The target was the nitrile hydratase alpha/thiocyanate hydrolase gamma domain-containing protein from Rhodococcus, possibly a single domain of it. Nitrile hydratases convert nitriles into amides. Everything below about structure and binding was computed; nothing was measured in an assay.

Target sequence: MSIRDEFAQEFKKHAMRSWDSRKPAEEQTVCQCGWVGGDLLGHQLNEVSKRFGIVELPEPEKDKWGNPDFSNEHIRLTVYSYSRTQLEVPEYFGVNDGVNSFQLRDLAARCLAAANRAEAQS

The site joins several parts of the target. Helical residues Phe7, Phe11, Leu40, Leu41, Leu45 and Val48 form a greasy surface, extended by Ile54, Val55 and Leu57 from a loop. At one edge lie Ser2, Ile3 and the positively charged Arg4; at another, Glu119 and Ala120 sit close to Ser122. Trp19, Ser21, Ala25, Glu26 and Gln28 make up a more polar patch, next to Gly38 and Asp39.

The starting design was a 69-residue minibinder that met this site with two helices. On its first helix, Phe22 packed on the target's Leu45, Val55 and Glu56, and Arg11 paired with Glu119. On its second, Phe59 sat among Phe7, Phe11, Leu45, Val48 and Ile54, while Glu60, Asp64 and Asp67 formed salt bridges with Arg4.

Starting design: GPSKAEKAELRQQIQELTKQVFKLAADGKAKFKEYAKEGDDDAMKALNITGQARKESLFEQILDVADKL

Predicted structure:
């Protein structure tokens, strides 16, 4: 089975099973997978992206020298000349309650974007 | 195989298509909220049904570009 067939199967798994106009908007749609909600398109995107690890890569800011800067409030992640990439994670980050899944996904997206930029410049 | 520069360009094309997928979903979510406020149940249903084919087409295009890597 090809990766294309796997994508098609996943989208079919999240097709509309039924719709009931008498319910509140957030309960009107039942997905083939059993999800109940309103925004089926959002549900489909979320499930397909999770299944296949698809993530939107952030656009970088630029630092004062024009270098691509993927830093957030916790980490420094800057792609410098000659494909030198600086990654700094402060000692406090994740100490008390660890790093939650949103922070992990955000970090992963920033790292992938930085790696692509560094590869392009190397 | 493709050069380093060609790979970077192909990865950028995939990134642009991926942005279009997420933009389509965000625009659809905004329209869903608008139709829900208006009580337009048929529009909400149509939005969910018609958007699936476009998302699948965008993912097919992503795979077409990825095959060149």
């Amino acid at each position: 089975m090809s990766i294309r067939d796997e994508f098609a199967q996943e989208f079919k798994k999240h097709a509309m099973r039924s719709w009931d106009s008498r319910k509140p908007a957030e309960e009107q749609t039942v997905c083939q997978c059993g999800w109940v909600g309103g925004d089926l398109l959002g549900h489909q995107l979320n499930e397909v992206s999770k299944r296949f690890g698809i993530v939107e890569l952030p656009e970088p800011e630029k630092d004062k020298w024009g270098n691509p800067d993927f830093s957030n409030e916790h980490i420094r992640l800057t792609v410098y000349s000659y494909s030198r990439t600086q990654l700094e994670v402060p000692e406090y980050f994740g100490v008390n309650d660890g790093v939650n899944s949103f922070q992990l996904r955000d970090l992963a997206a920033r790292c992938l974007a930085a790696a692509n930029r560094a590869e392009a410049q190397s | 195989g493709p050069s380093k520069a060609e790979k970077a360009e192909l990865r950028q094309q995939i990134q642009e298509l991926t942005k279009q997928v997420f933009k389509l979903a965000a625009d659809g979510k905004a329209k869903f909220k608008e139709y829900a406020k208006e009580g337009d149940d048929d529009a909400m249903k149509a939005l969910n049904i018609t958007g699936q084919a476009r998302k699948e087409s965008l993912f097919e295009q992503i795979l077409d570009v990825a095959d060149k890597l």

The first mutant carried Glu60Asn, on the binder's second helix. Glu60 made a salt bridge with the target's Arg4. The mutant was predicted to bind about as tightly as the starting design, which stayed the current lead. Asn60 kept only a hydrogen bond from its backbone to Arg4. The two other acidic residues near Arg4 may have softened the loss of charge.

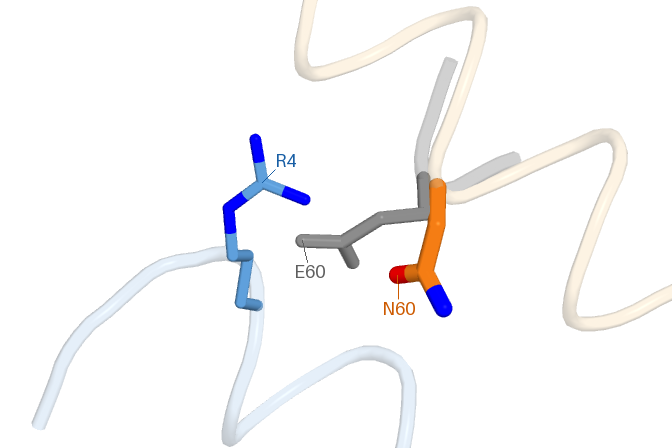
Close-up of Glu60Asn, with the old side chain in gray, the new one in orange and the target's Arg4 in blue. In every panel, a dashed line is a polar contact in that particular model; some don't hold up in repeat predictions, and the text doesn't count them.

Asp41Asn was made at the beginning of the second helix, where Asp41 packed on the target's Trp19 and Ser21 and hydrogen-bonded to Gln28. This mutant was predicted to bind more tightly than the current lead, and Asn41 was carried forward. It kept all of those contacts and added a side-chain hydrogen bond to the backbone of Ser21. A neutral amide probably suits this polar patch better than a negative charge.

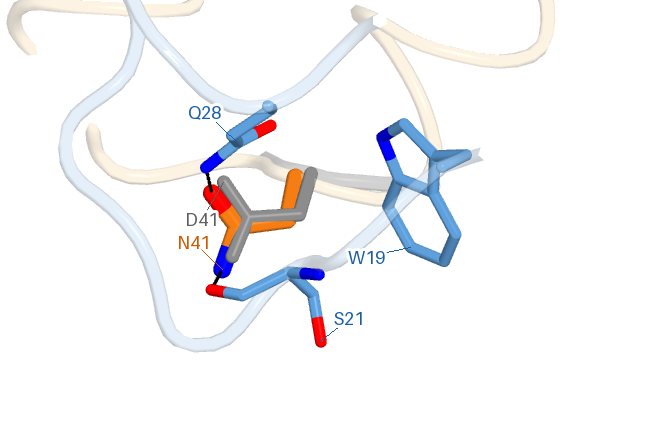
Close-up of Asp41Asn, with the target's Trp19, Ser21 and Gln28.

The next mutant combined Ala25Tyr, on the first helix, with Met44Ser, on the second. The binder's Ala25 packed on the target's Leu45, and Met44 packed on the target's own Ala25. The pair was predicted to bind much more weakly, so the current lead stood. The model placed neither new side chain with confidence, leaving no contacts to interpret. A large ring at 25 and the loss of a greasy side chain at 44 are both plausible causes, and this mutant cannot separate them.

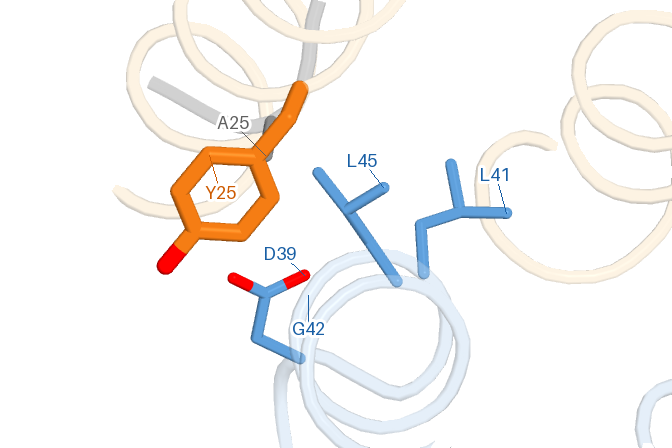
Close-up of Ala25Tyr, with the target's Asp39, Leu41, Gly42 and Leu45.

Thr18Ile and Asn48Ala were then made together, one on each helix. Thr18 only grazed the target's Ile54, Val55 and Glu56. Asn48 packed on Leu40 and hydrogen-bonded to the backbones of Gly38 and Leu40. The mutant was predicted to bind more tightly, and both edits were carried forward. Ile18 now packed on Ile54, while Ala48 kept its packing on Leu40 but gave up the hydrogen bonds. The gain may come from greasy contact at 18, though the edits were not tested apart.

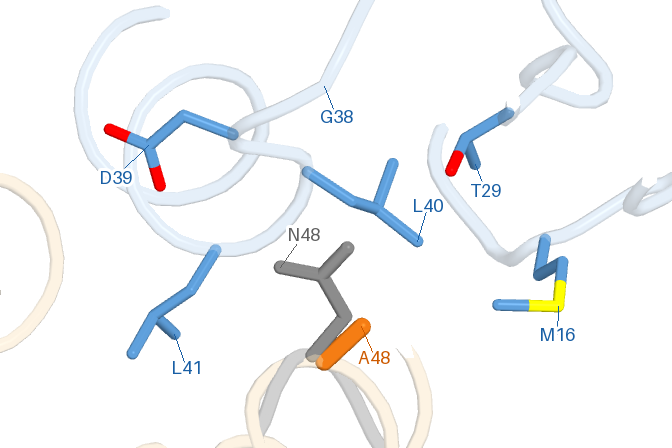
Close-up of Asn48Ala, with the target's Met16, Thr29, Gly38, Asp39, Leu40 and Leu41.

Phe32Asn and Leu63Ala followed. Phe32, toward the end of the first helix, packed on the target's Ala25, Glu26, Gly38 and Asp39. Leu63, on the second, packed on Arg4 and Phe7, with a backbone hydrogen bond to Arg4. The double mutant was predicted to bind more weakly than the current lead, which was kept. Asn32 retained just a hydrogen bond to the backbone of Gly38, whereas Ala63 still packed on Ile3, Arg4 and Phe7. The salt bridge between Arg11 and Glu119 also disappeared. Losing the broad aromatic face at 32 is a likely contributor, but the pair leaves the blame unassigned.

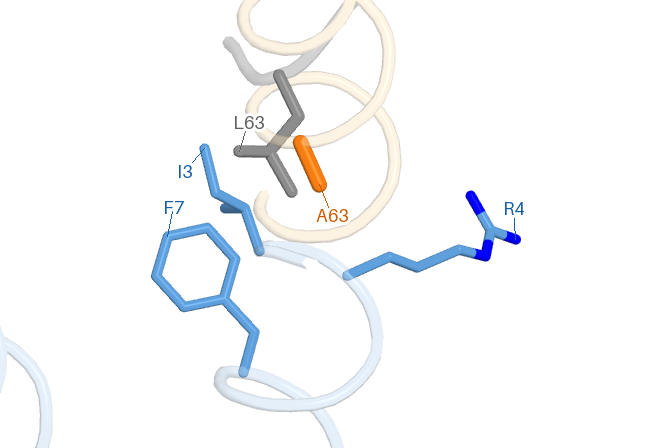
Close-up of Leu63Ala, with the target's Ile3, Arg4 and Phe7.

Met44Gln was tried alone. In the current lead, Met44 packed on the target's Ala25. The mutant was predicted to bind much more weakly, and the edit was dropped. Gln44 had no reliable placement, so its contacts are unknown. Glutamine is close to methionine in size but polar, which suggests that the position needs a greasy side chain.

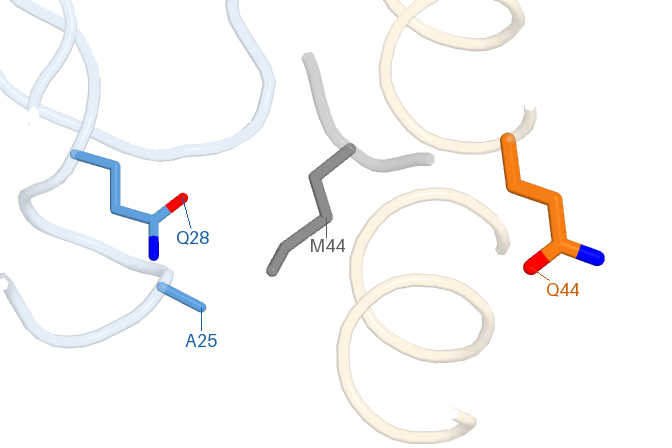
Close-up of Met44Gln, the mutant laid onto the earlier design's pose, with the target's Ala25 and Gln28.

Leu63Gly removed the whole side chain at a position where leucine packed on the target's Arg4 and Phe7. This mutant was predicted to bind more tightly than the current lead, and Gly63 was carried forward. Gly63 itself merely brushed Ile3, Arg4 and Phe7. Nearby, Glu60 now packed on Arg4, Ile62 packed on Phe7, and Gln52 hydrogen-bonded to Gln44. Against that, Arg11 lost its salt bridge with Glu119 and Asp67 lost its own with Arg4. With gains and losses so mixed, the contacts do not settle why glycine did better.

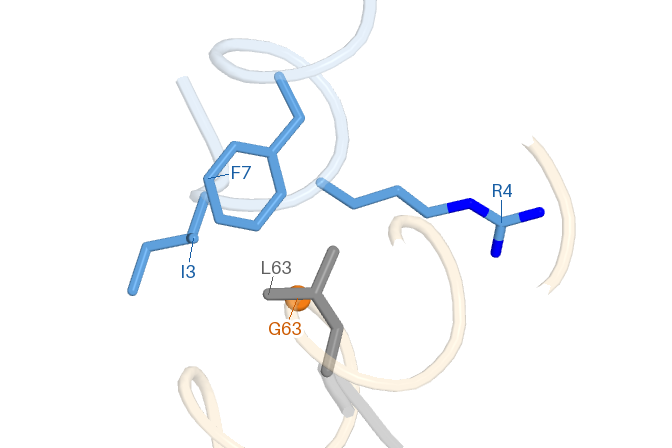
Close-up of Leu63Gly, with the target's Ile3, Arg4 and Phe7.

Leu24Tyr was paired with Met44Gln. Leu24, on the first helix, packed on the target's Leu41 and Leu45, and Met44 on Ala25. The mutant was predicted to bind much more weakly and was not adopted. Neither new residue could be located with confidence. Since Met44Gln alone had given a similarly large loss, that edit may account for the result, and the effect of Tyr24 remains unknown.

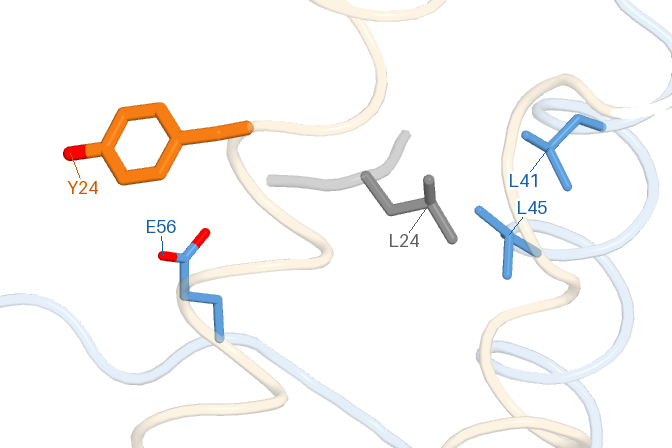
Close-up of Leu24Tyr, the mutant laid onto the earlier design's pose, with the target's Leu41, Leu45 and Glu56.

Ala36Ile and Asp67Lys came next. Ala36, late in the first helix, scarcely reached the target's Ala25. Asp67, near the end of the second, packed on Ser2 and Ile3 and hydrogen-bonded to the backbone of Ile3. Together the edits were predicted to bind much more weakly, leaving the current lead in place. Neither side chain had a trustworthy position in the model. Lysine puts a positive charge close to the target's Arg4, a probable source of repulsion, but Ile36 may also have contributed.

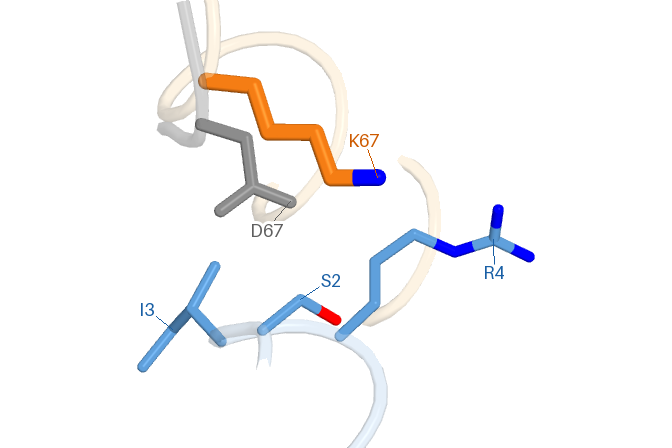
Close-up of Asp67Lys, with the target's Ser2, Ile3 and Arg4.

Phe22Met and Ile62Tyr changed one residue on each helix. Phe22 packed on the target's Ile54, Val55 and Glu56, and Ile62 on Phe7. The mutant was predicted to bind more tightly, and both edits were carried forward. Met22 touched Ile54 and Glu56 only lightly, but Tyr62 packed on both Phe7 and Ile54. Elsewhere, Lys7 formed a salt bridge with Glu119, and Lys4 packed on Ser122 and hydrogen-bonded to its backbone. The wider reach of the tyrosine ring may have helped, though no mutant tested it by itself.

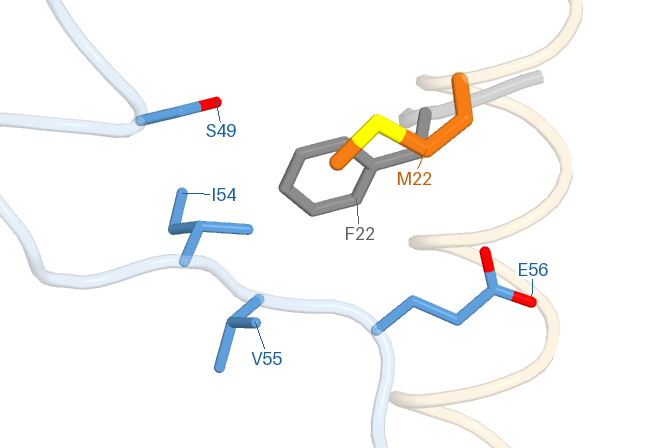
Close-up of Phe22Met, with the target's Ser49, Ile54, Val55 and Glu56.

Tyr62Trp/Gly63Ile altered two neighbors on the second helix. Tyr62 packed on the target's Phe7 and Ile54, while Gly63 lay lightly against Ile3, Arg4 and Phe7. The double mutant was predicted to bind much more weakly than the current lead, which was retained. Trp62 nevertheless kept both of tyrosine's contacts, and Ile63 packed on Arg4 and Phe7. Farther away, Leu24 and Lys55 lost their packing on Leu45, and Phe32 lost Asp39. The added bulk may have disturbed the fit, but the local contacts do not explain so large a drop.

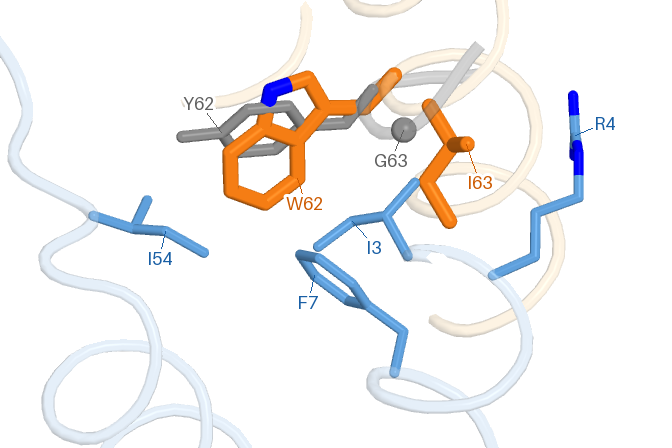
Close-up of Tyr62Trp/Gly63Ile, with the target's Ile3, Arg4, Phe7 and Ile54.

Ala25Leu and Asn41Tyr were combined in the next mutant. The binder's Ala25 made slight contact with the target's Leu45. Asn41 packed on Trp19 and Ser21 and hydrogen-bonded to Gln28 and to the backbone of Ser21. This mutant was predicted to bind much more weakly, and neither edit was kept. The new side chains were not confidently placed. Tyrosine lacks the amide of asparagine and is much larger, so it may have cost those polar contacts, but Leu25 could equally be responsible.

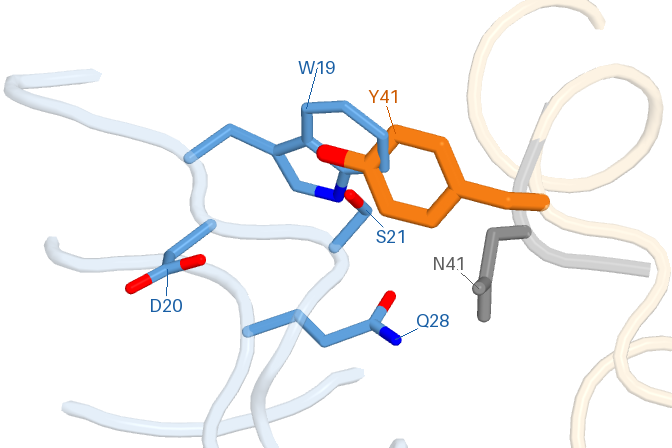
Close-up of Asn41Tyr, the mutant laid onto the earlier design's pose, with the target's Trp19, Asp20, Ser21 and Gln28.

Ala66Val was a single edit near the end of the second helix, where Ala66 packed on the target's Ile3. The mutant was predicted to bind much more weakly, and alanine was restored. Val66 had only marginal contact with Ile3. Its neighbor Asp67 lost its packing on Ser2 and its hydrogen bonds to the backbones of Ile3 and Arg4. The extra size of valine probably left too little room here.

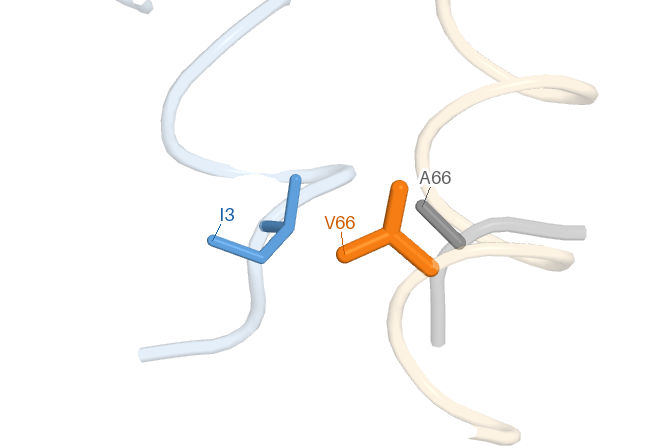
Close-up of Ala66Val, with the target's Ile3.

Asp67Val tested the neighboring position alone. In the current lead, Asp67 packed on the target's Ser2 and Ile3 and hydrogen-bonded to the backbones of Ile3 and Arg4. The mutant was predicted to bind much more weakly and was set aside. Val67 was not modeled confidently enough to list contacts. Its side chain has neither charge nor hydrogen-bonding ability, which plausibly explains the loss.

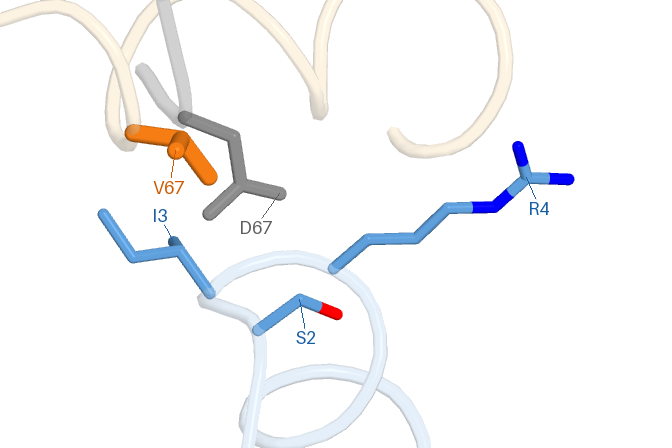
Close-up of Asp67Val, the mutant laid onto the earlier design's pose, with the target's Ser2, Ile3 and Arg4.

Asp67Glu changed the same residue, with the same starting contacts, but kept the negative charge on a longer side chain. It was predicted to bind about as tightly as the current lead, which was left unchanged. Glu67 still packed on Ile3 and hydrogen-bonded to its backbone, but lost Ser2 and the backbone of Arg4, and Glu60 lost its salt bridge with Arg4. Retaining the acid near Arg4 may have offset these losses.

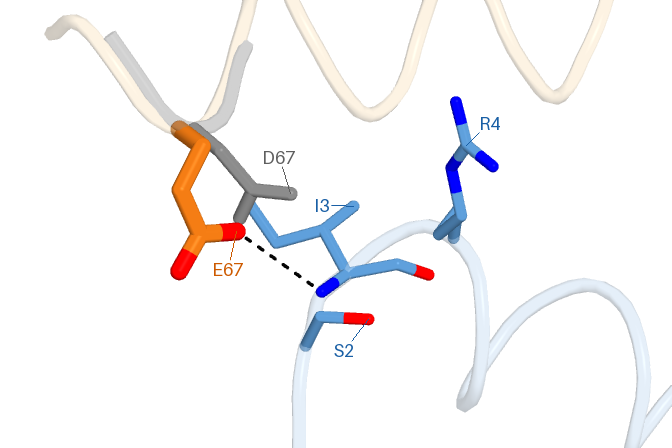
Close-up of Asp67Glu, with the target's Ser2, Ile3 and Arg4.

Asp67Asn instead kept the size of aspartate and removed its charge, again in place of a residue that held Ser2, Ile3 and the backbone of Arg4. The mutant was predicted to bind much more weakly, and Asp67 stayed. Asn67 barely met Ser2, Ile3 and Arg4, and its hydrogen bonds were gone. Because the two side chains are so similar in size, the missing negative charge is the likeliest reason.

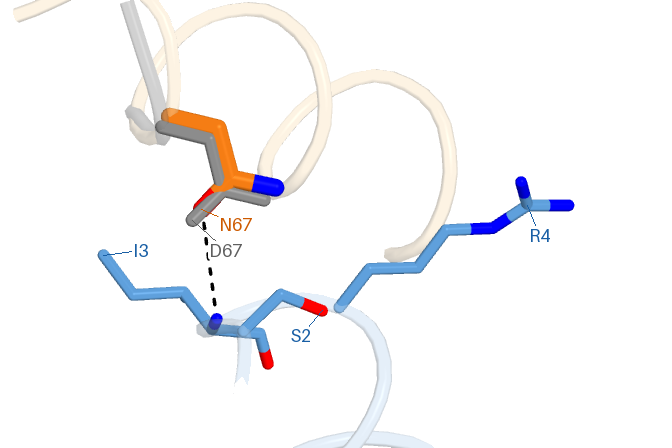
Close-up of Asp67Asn, with the target's Ser2, Ile3 and Arg4.

Phe59Met/Tyr62Ile changed two residues that faced the greasy surface. Phe59 packed on the target's Phe7, Phe11, Leu45, Val48 and Ile54, and Tyr62 on Phe7 and Ile54. The mutant was predicted to bind much more weakly than the current lead, and neither edit was adopted. Met59 held on to Phe7 and Phe11 only, and Ile62 to Phe7 only. Lys7 also lost its salt bridge with Glu119. Giving up two aromatic rings probably weakened the packing, though their shares cannot be divided.

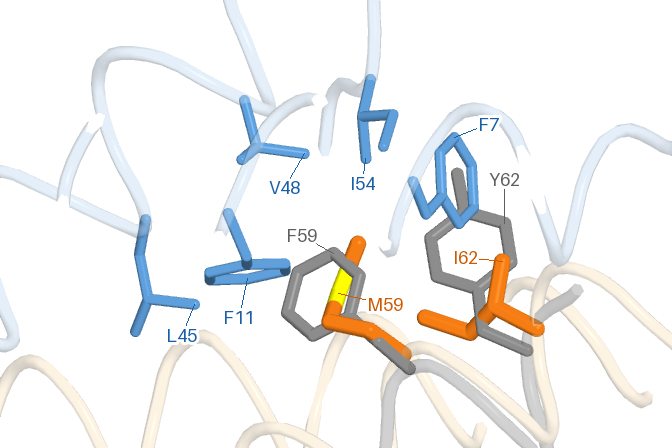
Close-up of Phe59Met/Tyr62Ile, with the target's Phe7, Phe11, Leu45, Val48 and Ile54.

The best design overall was therefore the lead that combined Thr18Ile, Phe22Met, Asp41Asn, Asn48Ala, Ile62Tyr and Leu63Gly. It was predicted to bind much more tightly than the starting design, with a confidently modeled interface.

Best design: GPSKAEKAELRQQIQELIKQVMKLAADGKAKFKEYAKEGDNDAMKALAITGQARKESLFEQYGDVADKL

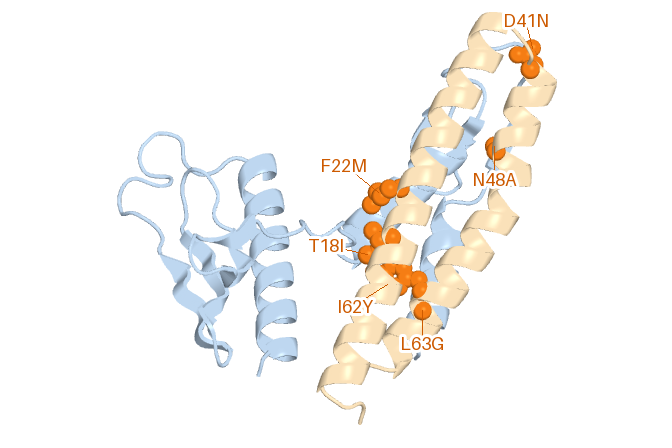
The whole complex of the best design, with the target in pale blue, the binder in pale orange and the side chains that differ from the starting design as orange spheres.

For this target, the predictions favored a binder whose second helix carries aromatic side chains over the greasy surface and ends in an acid. Phe59 and Tyr62 covered Phe7 and Ile54, with Phe59 reaching on to Phe11, Leu45 and Val48. Replacing both was predicted to be costly, although neither was isolated. At 67, an acid was clearly favored: aspartate and glutamate were predicted to perform alike, whereas asparagine and valine, each tested alone, were much worse, and lysine failed alongside another edit. Position 60 was more tolerant, since asparagine matched glutamate in the starting design.

Small residues were favored where the helix ran close to the target. Ala66 did not tolerate valine, and Gly63 improved on leucine; alanine and isoleucine at 63 were tried only beside other edits, so their own effects are open. Tyrosine and leucine at 25 both appeared in much weaker mutants, each with a second edit, so keeping alanine there is the cautious choice.

Near the polar patch, Asn41 was favored over aspartate, and Met44 should stay greasy, since glutamine alone was predicted to be much worse. Phe32 and Leu24 are best kept, on weaker evidence, because their replacements were tested only in pairs. Ile18 with Ala48, and Met22 with Tyr62, are supported as pairs, not as separate improvements. At the far edge, Lys4, Lys7 and Arg11 met Ser122 and Glu119 in the best design, a sensible match of charge that no edit tested directly. The changes to avoid are added bulk at 66, loss of the acid at 67 and a polar side chain at 44.